Biochemist: The target is the bacterial ribonuclease VapC: MSEILVDTCVWIDFFAGRPLPRLEEALQEGRVRLSPVVAAELLSGARTGAEQKKLRAFLLELETPEFGIGHWFEVGALRQKLMKRGLQVSTPDAHVAQAALDGGGSLYSFDKIFQKMAAWIPLKIIV

The starting design is a 65-residue minibinder: QESGINAPAMVKALLLAREPGGERLSEREIARRKIRFLETSPLMRELFSRRERERALAYYRERAQ

Predicted structure:
């Protein structure tokens, strides 16, 4: 069972009520991993204290990998590598990609930038 | 609002995350576990109104038969 890192845009669609059977299956199987950056983005989008409370309760149920300074060195190197290939990627996107690679390479995201990254790094993009 | 959190989606999310398993369960069995959690969880009562919880219960009771 491979771990799946799930990007912010997927969570947003799921919480809006869109049926995402692959996400539901991964949740039920304990395969979902949460990035602290994704958690921060989700919480910053909460419109009420009640929404934030519900989000916090849910996000605390997910496994969040540990990210020390070495990870962020790798994120910087990844951004530089992709920039040399003509890809302008944000630090949050590079972090998400690197976190997925560290966890087996599976990333659930609708953002096309990750499909472009997959030409240069071994990401498996679930859409 | 197009950006709000859908309450049934959040109930489902919490139920899925708290009931992960290494074996695949039937739809009926999953529904029964979610009913049990909804009925017994102080967390669900803290986070959701009675109406939100009853809506979720109705949904899963239909699938548990």
């Amino acid at each position: 069972m491979s771990e799946i890192l799930v990007d912010t845009c997927v969570w947003i669609d799921f919480f809006a009520g869109r049926p995402l059977p692959r996400l539901e299956e991964a949740l039920q199987e304990g395969r979902v991993r949460l990035s602290p950056v994704v958690a921060a983005e989700l919480l910053s989008g909460a419109r009420t204290g009640a929404e934030q409370k519900k989000l916090r309760a849910f996000l605390l149920e997910l496994e969040t990998p540990e990210f020390g300074i070495g990870h962020w060195f790798e994120v910087g190197a990844l951004r530089q590598k992709l920039m040399k290939r003509g890809l302008q990627v944000s630090t949050p996107d590079a972090h998400v990609a690197q976190a997925a690679l560290d966890g087996g390479g599976s990333l659930y995201s609708f953002d096309k930038i990750f499909q472009k990254m997959a030409a240069w790094i071994p990401l498996k993009i679930i859409v | 609002q197009e950006s709000g959190i859908n309450a049934p989606a959040m109930v489902k999310a919490l139920l899925l995350a708290r009931e992960p398993g290494g074996e695949r369960l039937s739809e009926r069995e999953i529904a029964r576990r979610k009913i049990r959690f909804l009925e017994t969880s102080p967390l669900m009562r803290e986070l959701f109104s009675r109406r939100e919880r009853e809506r979720a219960l109705a949904y899963y009771r239909e699938r548990a038969q």

How does it sit?

Structural biologist: Nothing here is measured in a lab; structures and outcomes alike are computed. The binder's first helix lies across the target's Phe14, Phe15 and Phe58, with salt bridges to target Glu24 and Glu61. Its opening loop reaches target Leu55, and its third helix and the following loop cover target Lys53 and Lys54. This is our first reference, the design to beat.

Biochemist: In the binder, how would you rate phenylalanine 48 to alanine? The ring rests on target Lys54.

Structural biologist: Harmful, the prediction suggests, so the reference stays. The mutant cannot be placed reliably, perhaps because the ring supports this edge of the interface.

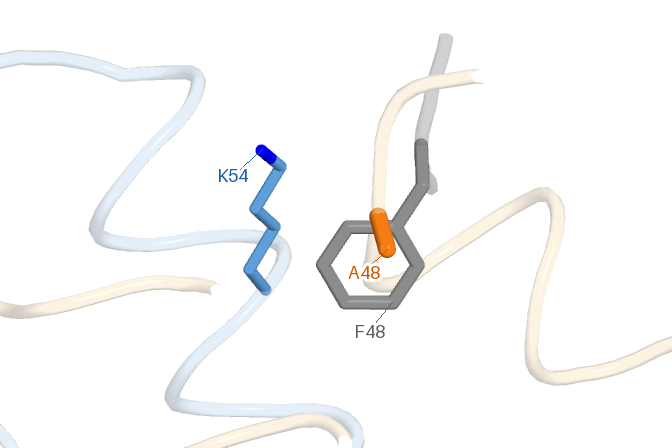
Phenylalanine 48 to alanine beside target Lys54, with the old side chain gray, the new one orange and target residues blue. Each close-up shows one of several predicted models, with close polar atoms joined by dashes; only those that persist from model to model count as bonds in the text.

Biochemist: Do methionine 10 to leucine and leucine 14 to methionine make it stickier? The first position touches target Phe15, Lys54, Leu55 and Phe58, the second Ala57 and Phe58.

Structural biologist: No, about equally sticky as modelled, and neither is kept. They let go of target Leu55 and Ala57, but both still offer Phe58 a nonpolar surface, which may suffice.

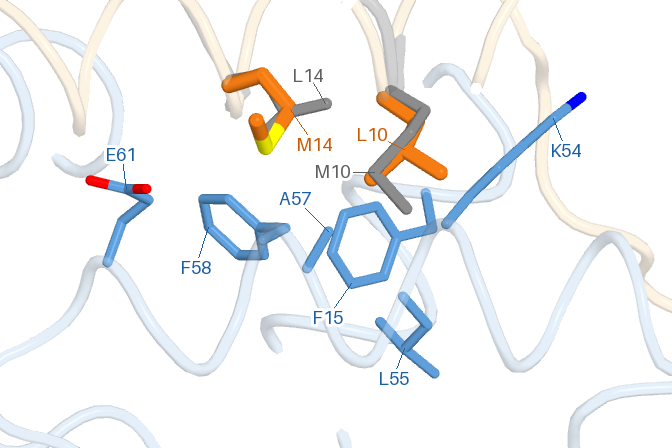
Methionine 10 to leucine and leucine 14 to methionine, near target Phe15, Leu55, Ala57 and Phe58.

Biochemist: Would serine 3 to phenylalanine with isoleucine 30 to phenylalanine loosen the hold? The loop serine grazes target Arg47; the isoleucine, in the second helix, leans on target Gln28.

Structural biologist: No, the predicted hold tightens greatly, and this becomes the reference. Binder Phe3 nestles among target Ile12, Leu42, Gly45 and Leu55, its backbone hydrogen-bonding to Gly45 and Arg47. Binder Phe30 only brushes target Gln28. Filling that hydrophobic pocket is the likelier explanation, though neither replacement appears alone.

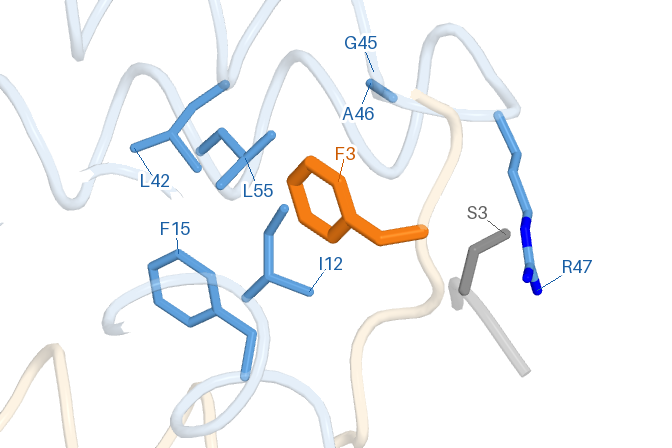
Serine 3 to phenylalanine, with target Ile12, Leu42, Gly45, Arg47 and Leu55.

Biochemist: Would phenylalanine 48 to tryptophan, over target Lys54, make a stronger or weaker candidate?

Structural biologist: Far weaker, by prediction, and it is dropped. No dependable binding position emerges; perhaps the larger ring doesn't fit.

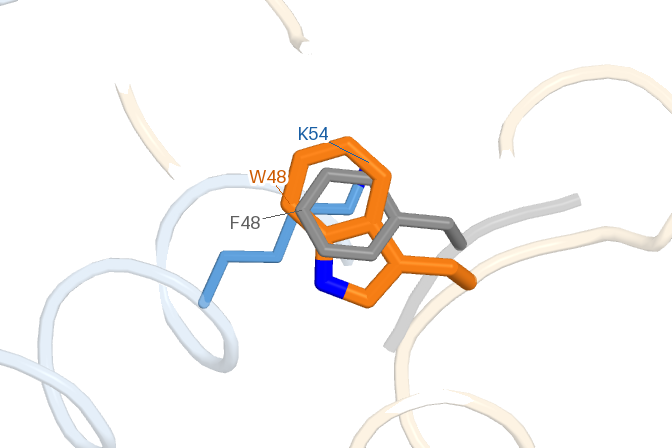
Phenylalanine 48 to tryptophan, beside target Lys54.

Biochemist: What is your estimate for lysine 12 to arginine with leucine 16 to methionine? The lysine touches target Phe14 and pairs with Glu24; the leucine meets target Glu24, Leu27 and Gln28.

Structural biologist: Binding weakens, by this estimate, so the reference stands. Binder Met16 keeps those partners, while Arg12 keeps the salt bridge but stops packing against target Phe14 and Glu24. Arginine's broader tip may lie less snugly, but either replacement could be responsible.

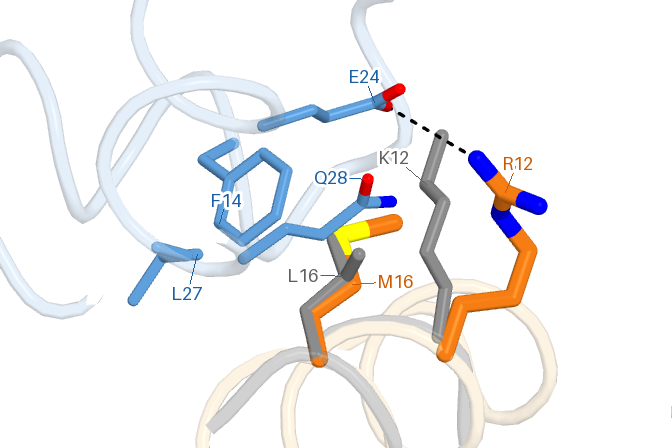
Lysine 12 to arginine and leucine 16 to methionine, with target Phe14, Glu24, Leu27 and Gln28.

Biochemist: Is binding gained or reduced with glutamate 2 to arginine, proline 20 to glycine and arginine 36 to glutamate? The first rests on target Arg47, the second skims target Leu27, Gln28 and Gly30, and the third has no lasting contact.

Structural biologist: Gained, as computed, giving a new reference. The new residues touch the target lightly at most, though binder Glu23 gains a backbone hydrogen bond to target Gln28. The contacts don't clearly explain the gain.

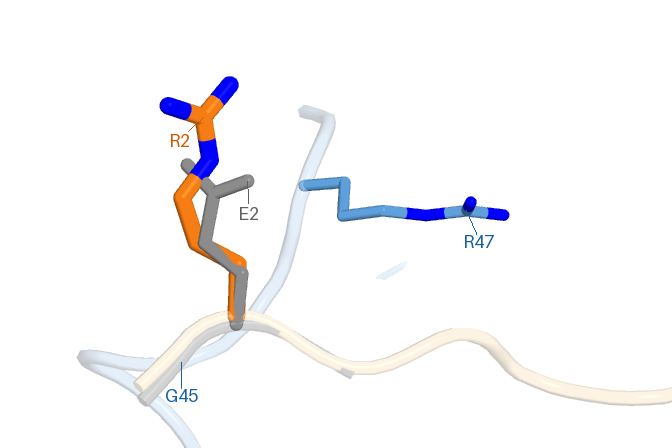
Glutamate 2 to arginine, near target Gly45 and Arg47.

Biochemist: Rate methionine 44 to phenylalanine, a third-helix position with no regular target partner.

Structural biologist: Very harmful to predicted binding, so it is discarded. The ring finds no partner either, so contacts give no explanation; it might disturb the binder's own packing.

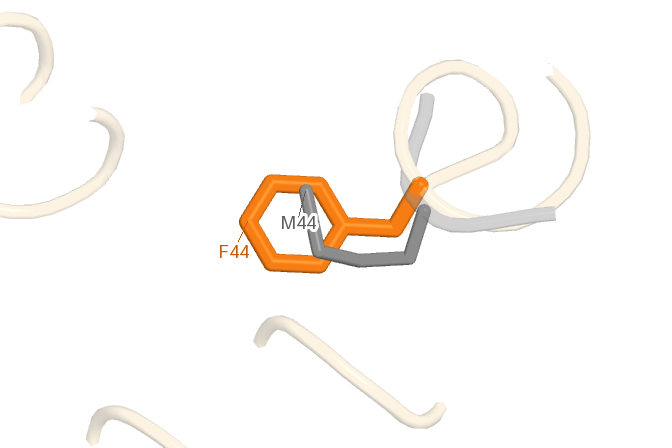
Methionine 44 to phenylalanine, with no target residue near enough to draw.

Biochemist: Do arginine 18 to lysine and glycine 21 to serine make it stickier? The arginine forms a salt bridge with target Glu61, and the loop glycine bonds backbone to backbone with target Gln28.

Structural biologist: No, about equally sticky in the prediction, so the reference is unchanged. Both interactions survive, though binder Glu23 loses its hydrogen bond. Lysine preserves the positive charge and serine offers the same backbone groups, which probably explains the tolerance.

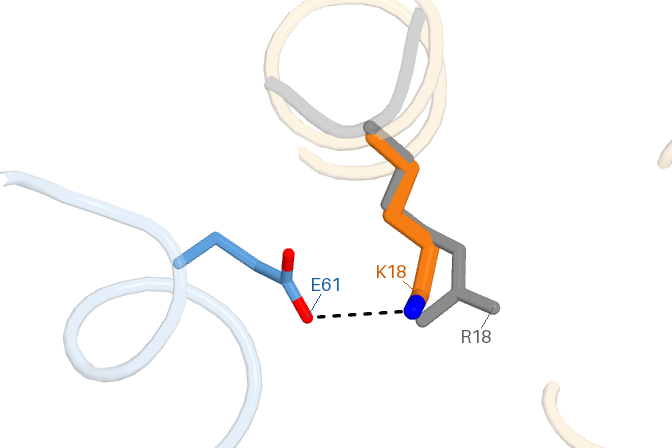
Arginine 18 to lysine, beside target Glu61.

Biochemist: Would you expect glutamate 19 to leucine to loosen the hold? That first-helix position lacks a regular target partner.

Structural biologist: No, the modelled hold tightens, and this mutant becomes the reference. The leucine makes no lasting contact. Binder Phe30 settles against target Gln28, while some polar links to target Gln28 and Lys54 disappear. The benefit looks indirect, possibly a steadier helix.

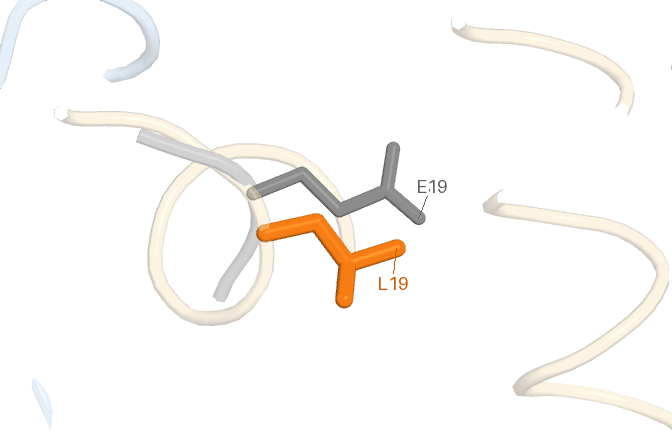
Glutamate 19 to leucine, with no target residue near enough to draw.

Biochemist: Is asparagine 6 to lysine with alanine 17 to leucine a stronger or weaker candidate? The asparagine shares a backbone hydrogen bond with target Phe15 and touches Ala16 and Gly17; the alanine faces target Phe58 and Glu61.

Structural biologist: Far weaker, it seems from the prediction, and neither is kept. Binder Lys6 retains the backbone bond but leaves target Gly17. Binder Leu17 adds target Leu27 and Leu62, yet binder Leu14 loses target Ala57. Extra bulk may wedge the helix outward, though the lysine could also be responsible.

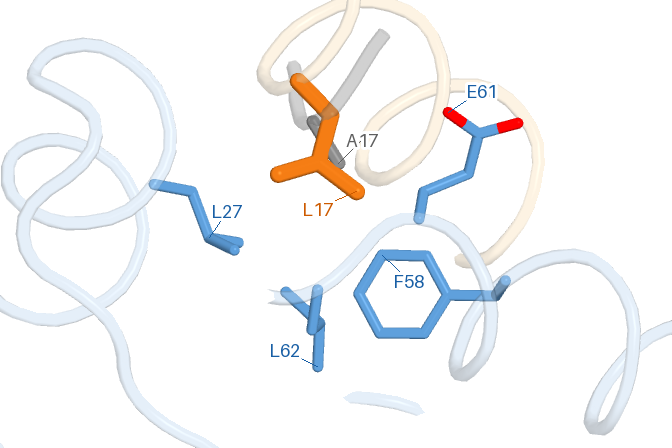
Alanine 17 to leucine, among target Leu27, Phe58, Glu61 and Leu62.

Biochemist: What is your estimate for isoleucine 5 to phenylalanine, lysine 12 to arginine and glutamate 52 to proline? The isoleucine lies on target Glu51 and Leu55, the lysine on Phe14 and Glu24, and the glutamate just reaches target Lys54.

Structural biologist: Predicted binding weakens sharply, so the reference stays. Binder Phe5 adds target Phe15, but Arg12 keeps only its salt bridge, and binder Met10 loses target Leu55 and Phe58. Proline makes no lasting contact and may distort the fourth helix. The three effects can't be separated.

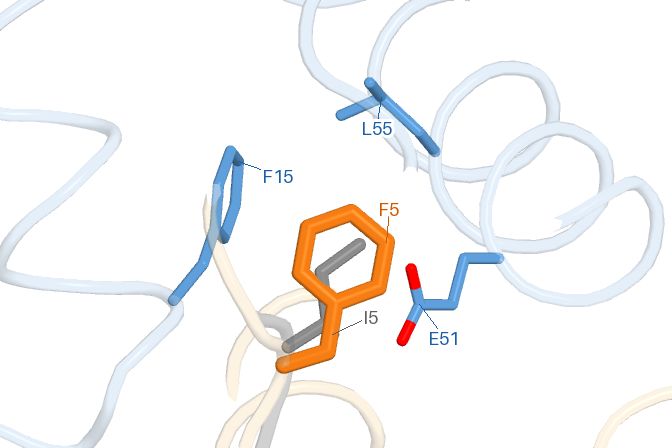
Isoleucine 5 to phenylalanine, with target Phe15, Glu51 and Leu55.

Biochemist: Is binding gained or reduced with isoleucine 5 to leucine and leucine 14 to phenylalanine? The first meets target Glu51 and Leu55, the second target Ala57 and Phe58.

Structural biologist: Reduced, as computed, and the pair is dropped. They add target Phe15 and Glu61 respectively, but binder Met10, Lys12 and Ala17 each lose a hydrophobic partner. Perhaps the new shapes are accommodated at the expense of the helix's overall fit.

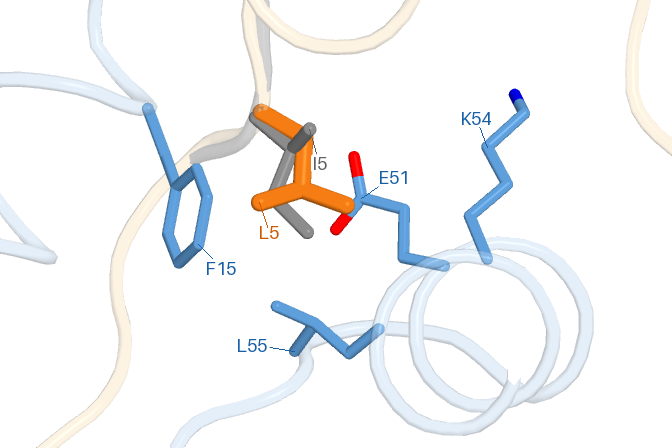
Isoleucine 5 to leucine, with target Phe15, Glu51, Lys54 and Leu55.

Biochemist: Rate methionine 10 to leucine on its own. The methionine sits among target Phe15, Lys54, Leu55 and Phe58.

Structural biologist: Neutral for predicted binding, most likely, and it isn't carried forward. Leucine again gives up target Leu55 but keeps the others, with some reshuffling nearby. It apparently fills enough of the space.

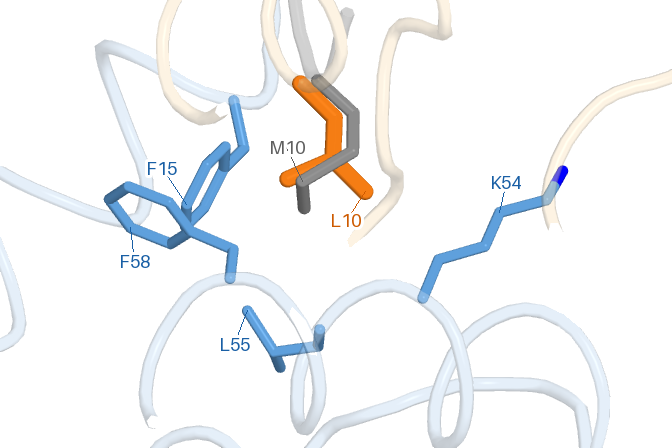
Methionine 10 to leucine, among target Phe15, Lys54, Leu55 and Phe58.

Biochemist: Does methionine 10 to valine, among those same partners, make it stickier?

Structural biologist: No, much less sticky as modelled, so methionine stays. Valine touches target Phe15 and Lys54 but misses both Leu55 and Phe58. It is probably too short, and its branching near the backbone suits a helix less well than leucine's shape does.

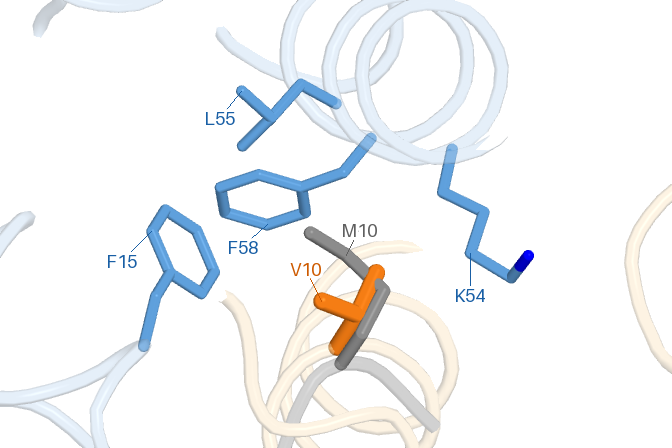
Methionine 10 to valine, with target Phe15, Lys54, Leu55 and Phe58.

Biochemist: Would leucine 16 to isoleucine, glycine 21 to isoleucine and glutamate 52 to leucine loosen the hold? The leucine contacts target Glu24 and Leu27, the glycine bonds to target Gln28, and the glutamate grazes target Lys54.

Structural biologist: Yes, the predicted hold loosens greatly, and the mutant is discarded. Its placement is too uncertain to read contacts from. Isoleucine might strain the helix or crowd the loop after it, but no single replacement can be blamed.

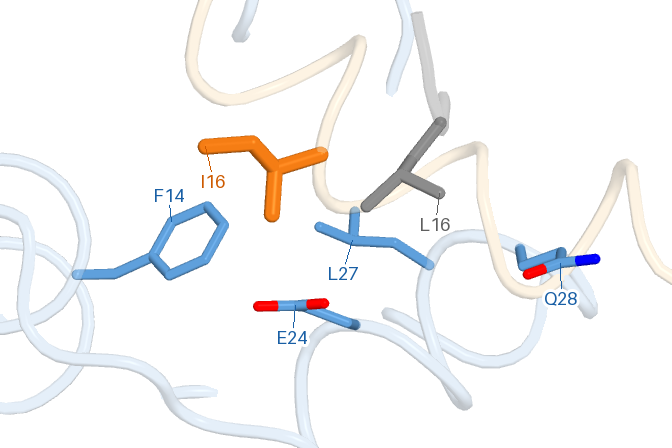
Leucine 16 to isoleucine, overlaid on the reference's pose, near target Phe14, Glu24, Leu27 and Gln28.

Biochemist: Do phenylalanine 30 to leucine, glutamate 46 to serine and phenylalanine 48 to histidine give a stronger or weaker candidate? The rings rest on target Gln28 and Lys54 respectively, and the glutamate pairs with target Lys53.

Structural biologist: Far weaker, by prediction, so the reference stands. Again there is no trustworthy arrangement of the complex. Serine cannot form the salt bridge, and histidine is more polar than phenylalanine. That fits a preference for binder Phe48, although this mutant doesn't isolate it.

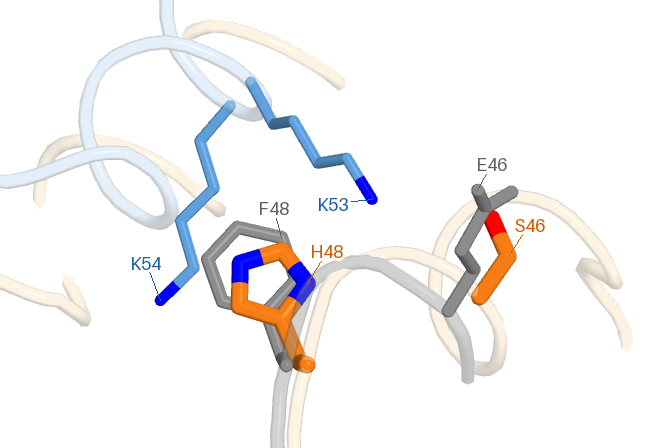
Phenylalanine 48 to histidine and glutamate 46 to serine, beside target Lys53 and Lys54.

Biochemist: What is your estimate for asparagine 6 to leucine, lysine 12 to serine and glycine 20 to aspartate? The asparagine meets target Phe15, Ala16 and Gly17, the lysine target Phe14 and Glu24, and the glycine skims target Gln28.

Structural biologist: Computed binding weakens greatly, and none is kept. Binder Leu6 merely brushes target Gly17, without the backbone bond, while Ser12 and Asp20 have no regular partners. Binder Ala13 also leaves target Phe14. Losing the hydrogen bond and salt bridge together plausibly releases this side of the helix.

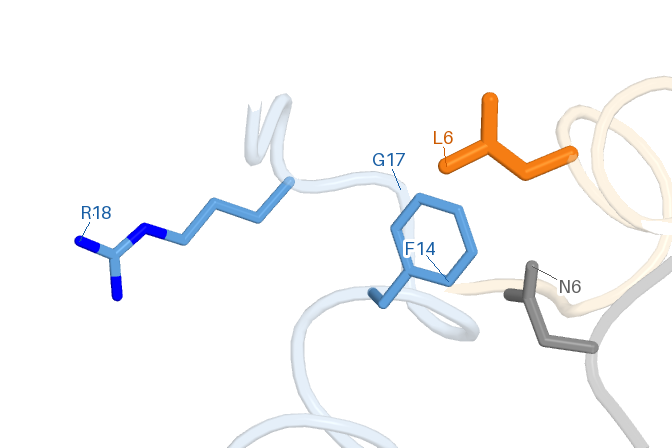
Asparagine 6 to leucine, with the old binder overlaid on the new pose, near target Phe14, Gly17 and Arg18.

Biochemist: Is binding gained or reduced with phenylalanine 3 to leucine and alanine 17 to asparagine? The ring sits among target Ile12, Leu42, Gly45 and Leu55; the alanine lies against target Phe58 and Glu61.

Structural biologist: Much reduced, as predicted, so the reference stays. Binder Leu3 remains in the pocket, adding target Phe15 and Ala46, but loses Leu42 and the backbone bond to Gly45. Binder Asn17 touches target Leu27 and bonds to the backbone of Glu61, but leaves Phe58. A less well filled pocket and a polar group on a greasy surface could each contribute.

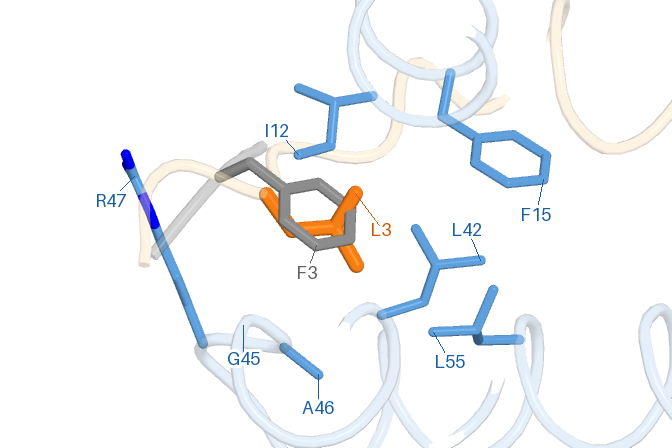
Phenylalanine 3 to leucine, with target Ile12, Phe15, Leu42, Gly45 and Leu55.

Biochemist: Which design is best overall?

Structural biologist: The one carrying Arg2, Phe3, Leu19, Gly20, Phe30 and Glu36, predicted to bind far better than the start: QRFGINAPAMVKALLLARLGGGERLSEREFARRKIEFLETSPLMRELFSRRERERALAYYRERAQ

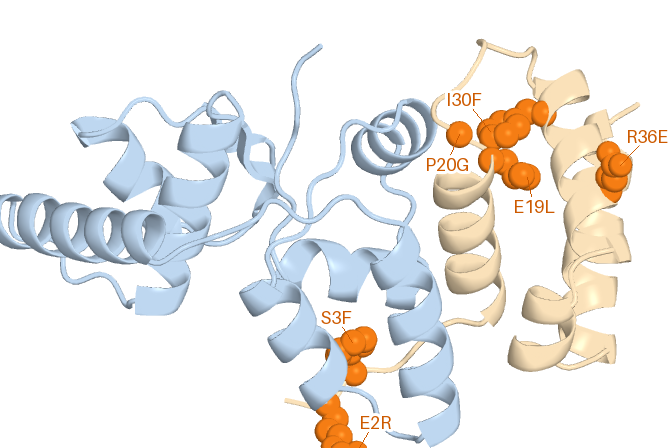
The whole final complex, target pale blue and binder pale orange, with side chains that differ from the start as orange spheres.

Biochemist: What does this target want from a binder?

Structural biologist: The predictions favor phenylalanine at binder position 3, in the pocket of target Ile12, Leu42 and Leu55. Along the first helix they favor methionine or leucine at 10, long enough to reach target Phe58, with leucines at 14 and 16 and small alanines at 9, 13 and 17.

Around that nonpolar face, the favored binder has Lys12 for target Glu24, arginine or lysine at 18 for target Glu61, and Glu46 for target Lys53. Binder Asn6 and Gly21 supply backbone hydrogen bonds, and Leu47 and Phe48 cover target Lys54. Leucine at 19 seems to help indirectly.

The predictions argue against valine at 10, phenylalanine at 44, and alanine or tryptophan at 48. Replacing binder Asn6 or Lys12, or enlarging Ala17, also looks unfavorable, though that evidence comes only from combined replacements.